The starting design is an antibody Fv that sits across the strands and one helix of its target, an HPr family phosphocarrier protein from Coprococcus catus. None of these binders has been made or tested, and every structure and outcome is a computed prediction.

Target sequence: MISAQVTIHTPHGLHLRPAGELAEEALKYRCRVSLAHGDKEISAKSLLGILSLCIRQDTEITVVCDGMDEQEALEGMVQFIEHL

Starting design, numbered sequentially along each chain: VH: DVQLQESGPSLVKPSQTLSLTCSVTGDSITRRSWSWIRKFPGNRLEYMGFVENNGKANYNPSLKSRISITRDTSKNQYYLDLNSVTTEDTATYYCANRQGEYWGQGTLVTVSA VL: DIVLTQSPATLSVTPGNSVSLSCRASQSVLVFLHWYQQKSHESPRLLIKYATTLVSGIPSRFSGSGSGTDFTLSINSVETEDFGMYFCQQLYQKPPTFGGGTKLEIK

Co-folded model of the target and the binder:
Amino acid sequence: MISAQVTIHTPHGLHLRPAGELAEEALKYRCRVSLAHGDKEISAKSLLGILSLCIRQDTEITVVCDGMDEQEALEGMVQFIEHL
Amino acid sequence: DVQLQESGPSLVKPSQTLSLTCSVTGDSITRRSWSWIRKFPGNRLEYMGFVENNGKANYNPSLKSRISITRDTSKNQYYLDLNSVTTEDTATYYCANRQGEYWGQGTLVTVSA
Amino acid sequence: DIVLTQSPATLSVTPGNSVSLSCRASQSVLVFLHWYQQKSHESPRLLIKYATTLVSGIPSRFSGSGSGTDFTLSINSVETEDFGMYFCQQLYQKPPTFGGGTKLEIK
């Protein structure tokens, strides 16, 4: 299990469109991919899960990857989020 | 814009506790992780630790028995306490967010008898 | 702890020339490496995040490359305001660590 922090810069945070794009990216990986903020941790493969975090612009989140392709997943997710 | 300002004593005696405050304006401290970093004479940087957006602290193992990082969300401040200081703790102390996007100006703390 | 070794320790350059600064990690940090500039009497300034991503507001003459253990900060056509210290930092393994720095000075 590995993790990294990334800041969400999208103008309205992780609203429906970027949340959907993020979930599609997460689904490319076999491992568990989670997002954490505060005391909540949810699956990054779940659109409804991502929306439930209510992440605003300029909020730091943690991406957590756990499984066989966790390194590729963590790199890919962070690079994807940095270019949303 | 987010701004950070360190405050605290510039001189501390050996064996005492070094206590610093970082005041954050322009953003709530609950949205990010916040760190303490120090620069020794000779330009060596040390990451001391950070407090996560949920309030949990993470410490450099080299400092674990001596360091405490806490926050007060109502004042939008977070704190460094470093116990049992020696002259080797003389450094410029910075507060910054964990990602390194925003830094305070730094405060020089000298440990001397 | 992951040790970051920066080279050279000092780099003298005439403004207008291009330079490359090296950071080598003692073990892989994937892409989780940042680059900072620090001028005299100033706080560090984030230039590059995640090895290659230019921070908003940083001049495009700065770029980063590498992954794993070998990383490079490049400055195309160095300007006089670029002189100072440059540090790499890894954020892959706790505790986060910094390199020893490269001083960029006028030739």

Heavy-chain R31, R32 and S33 hydrogen-bond along the target's Q57, D58 and E60, heavy-chain N53 reaches its H37 and G38, and heavy-chain R98 and Q99 hold its Q5. Light-chain L30, V31, F32, K49 and Y50 cover the target helix from Q71 to E82, with F32 and Y50 also reaching the strand at A4 and Q5. This design is the first baseline, and any variant that improves on the baseline replaces it.

What happens with heavy-chain R31K + light-chain T52S? Predicted affinity rises, and both swaps are kept. The lysine repeats the arginine's hydrogen bonds to the target's Q57 and E60 backbone and still lies near the like-charged R56. The serine gives up a faint touch on the target's Q79. These nearly unchanged contacts do not explain the gain.

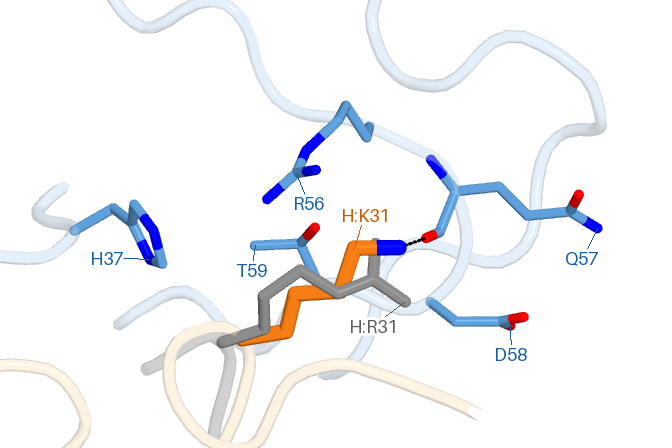
Heavy-chain R31K is shown near the target's R56, Q57 and D58, with the old side chain gray, the new one orange and target residues blue. In every panel, a dashed line is a polar contact in that particular model; the text counts only contacts that most of the models share.

How does light-chain V31I + Q93G + P95I fare? The modelled interface improves, and this variant becomes the baseline. Valine rested only against the target's E75, whereas the longer isoleucine also reaches Q79 and gains a backbone hydrogen bond to E75. Light-chain Y50 picks up the target's V6. Positions 93 and 95 make no steady contact before or after, so better coverage of the helix is the likely cause, though V31I is not tested alone.

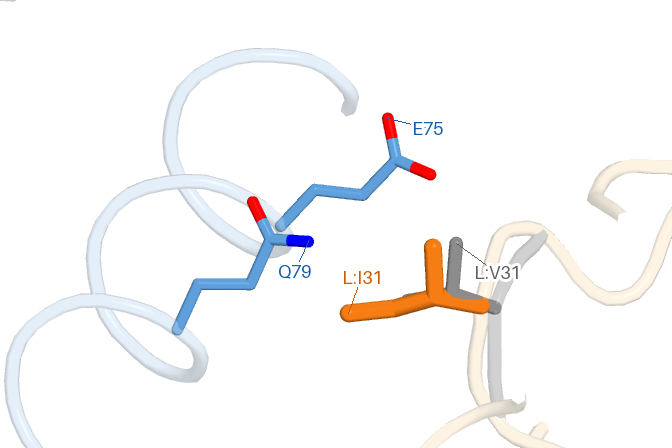
Light-chain V31I is shown with the target's E75 and Q79.

What follows from light-chain Y50R + T53S + Y92E? Predicted affinity falls steeply, and no reliable pose emerges. T53 and Y92 only grazed the target, but Y50 hydrogen-bonded to its Q5 backbone and lay against V6, V78 and E82. Putting a flexible, charged side chain on that partly hydrophobic patch is the main suspect.

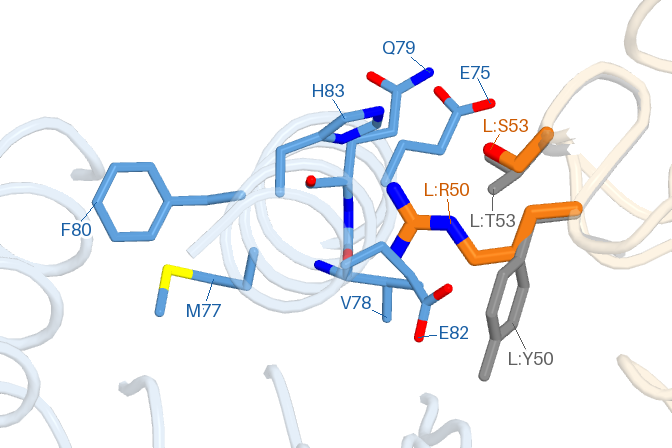
Light-chain Y50R + T53S is laid onto the earlier pose, near the target's V78, Q79 and E82.

What does light-chain K49H + T53H do? The modelled interface deteriorates. Both histidines touch the target's E82, H49 through a hydrogen bond, but the lysine's salt bridge to it is gone, as is the bond from light-chain I31 to the target's E75. A mostly neutral histidine is probably a weaker partner for this carboxylate.

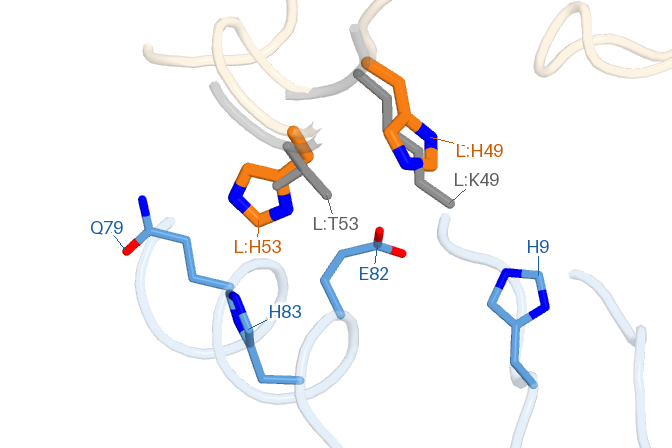
Light-chain K49H + T53H is shown with the target's Q79, E82 and H83.

Where does heavy-chain K31N + N54S lead? Predicted affinity falls. S54 rests on the target's G38 as the asparagine did. N31 keeps the backbone pairing with the target's E60 but loses the Q57 hydrogen bond and the contact with T59, suggesting it is too short. Light-chain I31 and Y50 also lose a contact each.

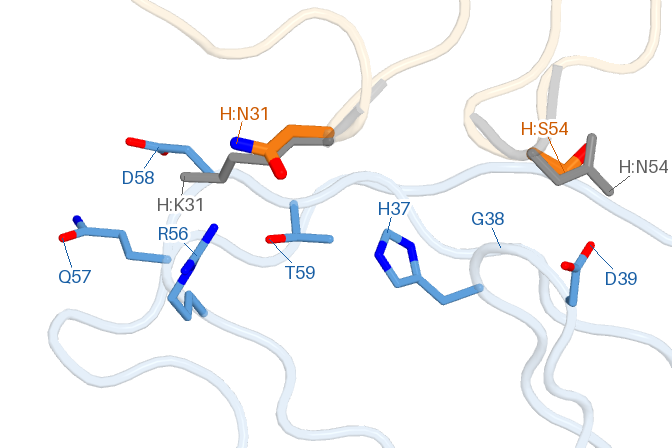
Heavy-chain K31N + N54S is shown with the target's G38, Q57 and T59.

What about heavy-chain Q99Y + light-chain Y50R? The modelled interface deteriorates badly, and the binder cannot be placed with confidence. Both original residues hydrogen-bonded to the target's Q5 backbone, so this variant disturbs that strand from two sides. Y50R is shared with the earlier loss of pose, which strengthens the suspicion without clearing Q99Y.

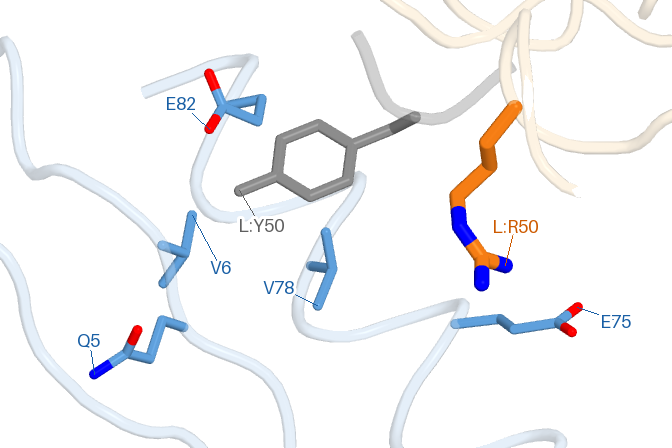
Light-chain Y50R is shown with the target's Q5, V6, V78 and E82.

How does heavy-chain K31R + light-chain I31K turn out? Predicted affinity falls sharply. The arginine preserves the bonds to the target's Q57 and E60, though not the T59 contact. The lysine merely brushes the target's E75, where isoleucine had bonded to it and covered Q79 too. A nearby acid does not guarantee a salt bridge, and this spot appears to prefer a compact hydrophobic side chain.

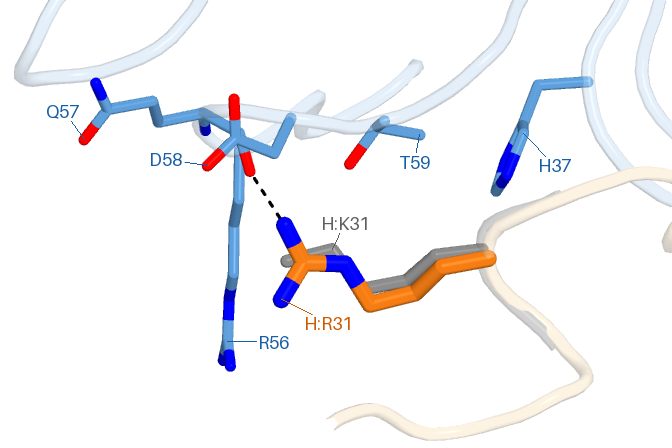
Heavy-chain K31R is shown with the target's R56, Q57 and T59.

What is the effect of heavy-chain N53L? Predicted affinity holds about level, and the baseline stays. Leucine cannot make the asparagine's hydrogen bonds to the target's H37 and to the backbone of G38 and E60. It leans on E60 instead, while heavy-chain N54 trades its G38 contact for a hydrogen bond to the target's D39. These new contacts may offset the losses.

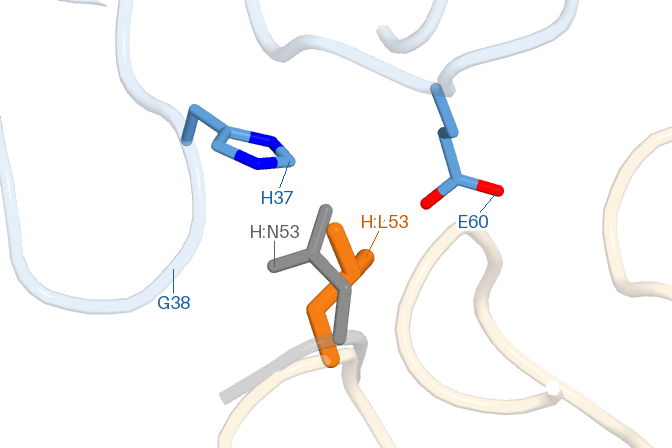
Heavy-chain N53L is shown with the target's H37, G38 and E60.

What comes of light-chain K49Y? Predicted affinity is essentially unchanged, and the swap is not kept. The binder adopts a different pose, in which this framework residue touches the target's M68 and has no salt bridge to E82. The tie therefore says little about whether tyrosine suits the original site.

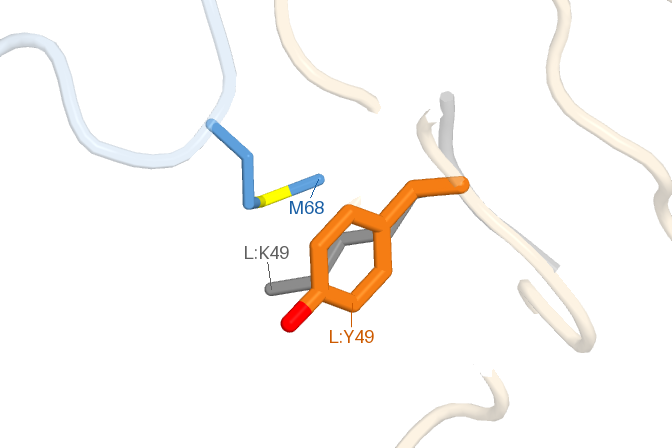
Light-chain K49Y is shown near the target's M68, with the old binder laid onto the new pose.

How does the design respond to light-chain L30Y + I31R + Y92K? Predicted affinity falls a long way, with no dependable pose. L30 and I31 had covered the target's Q71, E75 and Q79, while Y92 barely reached its I2. Bulkier, more polar replacements may fit the helix poorly, echoing I31K, but the three effects cannot be separated.

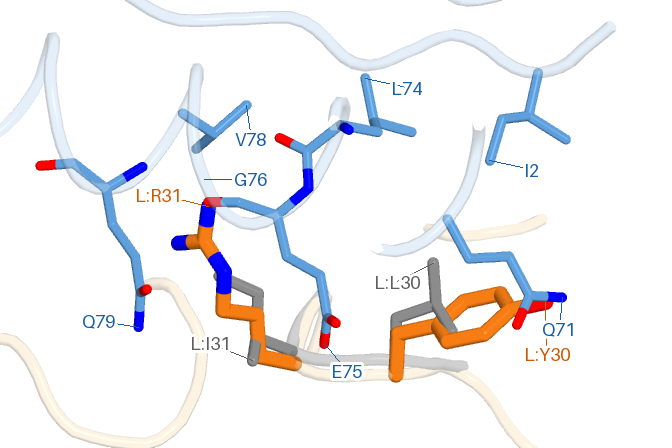
Light-chain L30Y + I31R is laid onto the earlier pose, near the target's Q71, E75 and Q79.

What does light-chain F32Y bring? The modelled interface deteriorates severely. Phenylalanine sat among the target's A4, L74 and V78, a hydrophobic patch between strand and helix. With tyrosine the binder shifts pose and hydrogen-bonds to the backbone of the target's R32 and D66. The original patch probably has neither room nor a partner for the added hydroxyl.

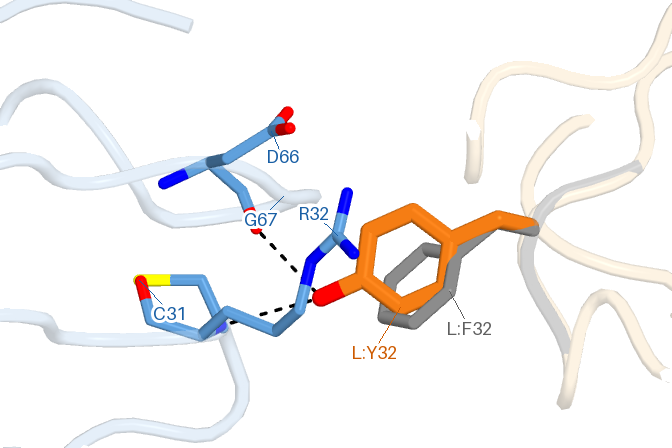
Light-chain F32Y is shown near the target's R32 and D66, with the old binder laid onto the new pose.

What happens with light-chain T53N? Predicted affinity rises, and the swap joins the baseline. Threonine only skimmed the target's E82 and H83, whereas asparagine hydrogen-bonds to Q79 and E82. Light-chain K49 lies less closely against E82 but keeps its salt bridge. The amide seems to have the reach and bonding groups for this polar stretch of helix.

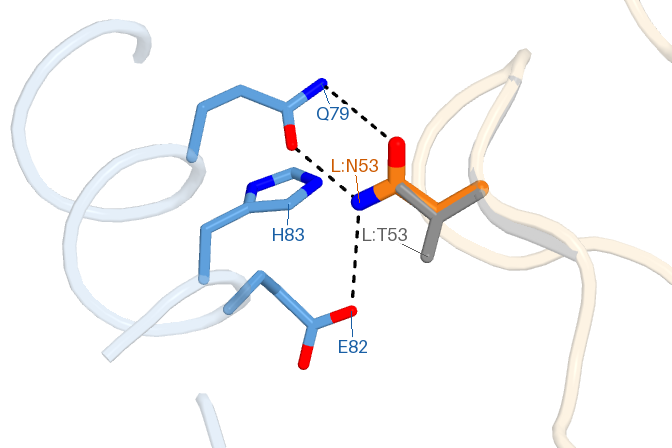
Light-chain T53N is shown with the target's Q79, E82 and H83.

How does heavy-chain N53Y + light-chain N53S fare? There is a large fall in predicted affinity. The tyrosine lies against the target's H37 and G38 without the asparagine's hydrogen bonds, and the short serine loses those to Q79 and E82. Since leucine was tolerated at heavy-chain 53, the serine or the tyrosine's bulk is a likelier cause than the lost heavy-chain bonds alone.

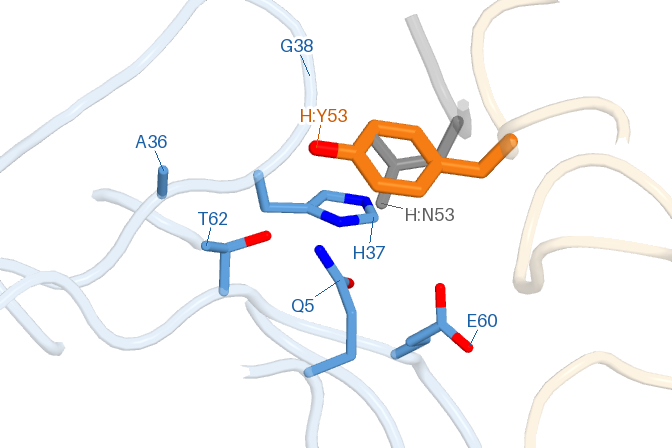
Heavy-chain N53Y is shown with the target's H37, G38 and E60.

Where does light-chain Y50T lead? Predicted affinity falls heavily. Threonine hydrogen-bonds to the target's E82 but gives up the Q5 backbone, V6 and V78. The light-chain K49 salt bridge and the I31 hydrogen bond disappear too. This single swap suggests that the tyrosine ring both spans strand and helix and steadies its neighbors.

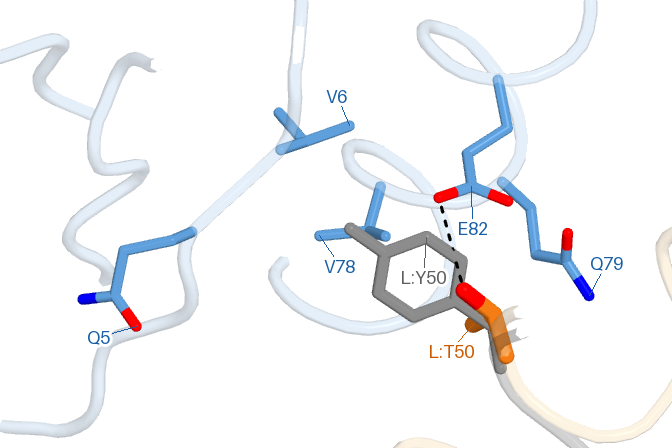
Light-chain Y50T is shown with the target's Q5, V6, V78 and E82.

What does light-chain F32Y do now that the baseline carries light-chain N53? Again the modelled interface deteriorates greatly. The contacts with the target's A4, L74, E75 and V78 give way to a different pose at its R32, D66 and G67. The added hydrogen bonds along the helix evidently do not make the hydroxyl acceptable.

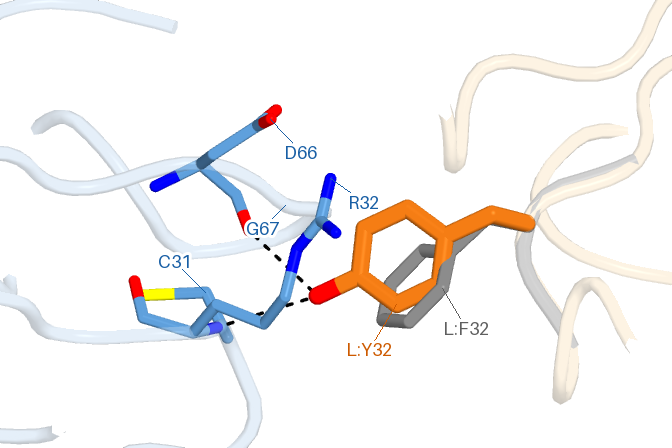
Light-chain F32Y is shown near the target's R32, D66 and G67, with the old binder laid onto the new pose.

What results from heavy-chain D27R + light-chain L30T + F32L? Predicted affinity falls. The new arginine and heavy-chain R32 both form salt bridges with the target's D58. On the light chain, however, T30 retains only the target's Q71 and L32 only its A4. The lost packing on L74, E75 and V78 appears to outweigh the better charge pairing.

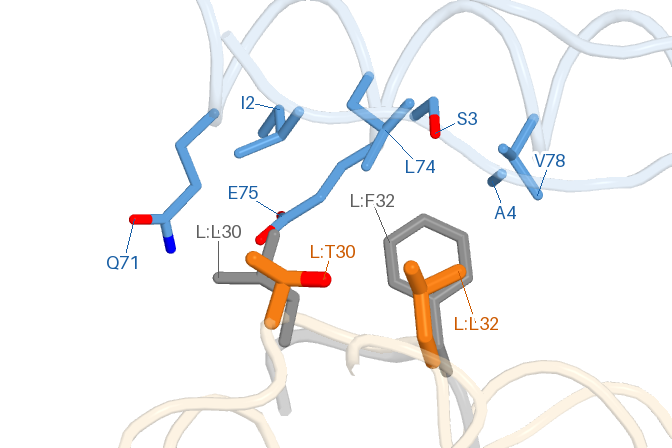
Light-chain L30T + F32L is shown with the target's A4, Q71, L74, E75 and V78.

How does heavy-chain K31R + light-chain I31V + N53T turn out? The modelled interface deteriorates markedly. All three swaps restore starting residues. The arginine adds a hydrogen bond to the target's T59 but presses against the like-charged R56, while the valine and threonine hardly reach the helix and lose the bonds to E75, Q79 and E82. The result supports the three baseline residues as a group.

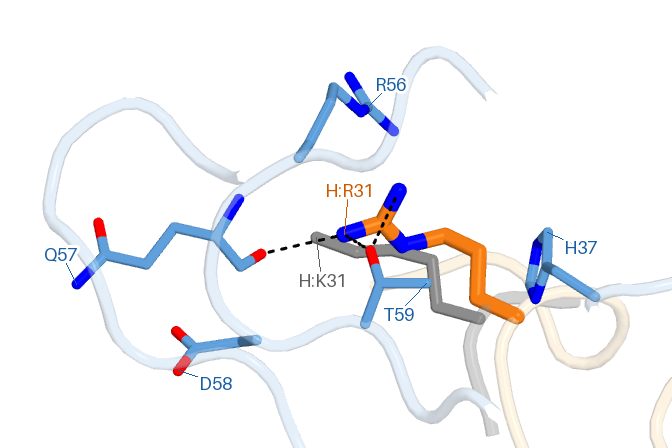
Heavy-chain K31R is shown with the target's R56, Q57 and T59.

The best design overall carries heavy-chain R31K and light-chain V31I + T52S + T53N + Q93G + P95I. Its modelled interface is confident, and its predicted affinity is far above that of the start.

Final design: VH: DVQLQESGPSLVKPSQTLSLTCSVTGDSITKRSWSWIRKFPGNRLEYMGFVENNGKANYNPSLKSRISITRDTSKNQYYLDLNSVTTEDTATYYCANRQGEYWGQGTLVTVSA VL: DIVLTQSPATLSVTPGNSVSLSCRASQSVLIFLHWYQQKSHESPRLLIKYASNLVSGIPSRFSGSGSGTDFTLSINSVETEDFGMYFCQQLYGKIPTFGGGTKLEIK

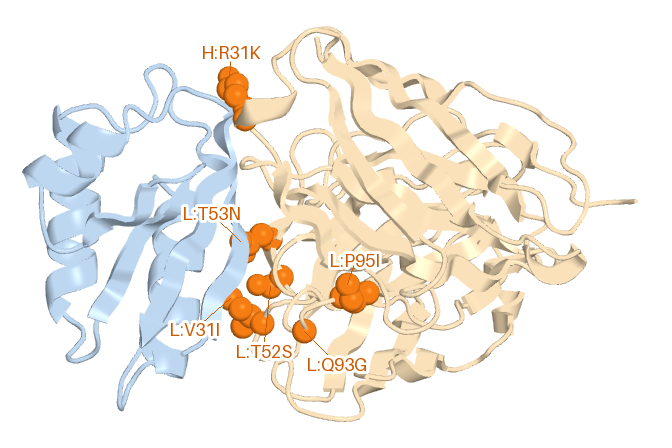
The whole final complex is shown with the target pale blue, the binder pale orange and side chains that differ from the start as orange spheres.

The predictions favor a binder that fills the patch between the target's strand and helix with aromatic rings: phenylalanine at light-chain 32 for A4, L74 and V78, and tyrosine at light-chain 50 for V6, V78 and the Q5 backbone. Along the helix they favor hydrophobic leucine and isoleucine at light-chain 30 and 31, with lysine at 49 and asparagine at 53 meeting the target's E82 and Q79. Heavy-chain 31 to 33 hold the target's Q57 to E60, with lysine apparently preferred at 31, while heavy-chain R98 and Q99 hydrogen-bond to its Q5. Heavy-chain 53 accepts asparagine or leucine.

The predictions argue against adding a hydroxyl at light-chain 32, shrinking either aromatic residue, or placing long positive side chains at light-chain 31 or 50, however inviting the target's nearby acids look.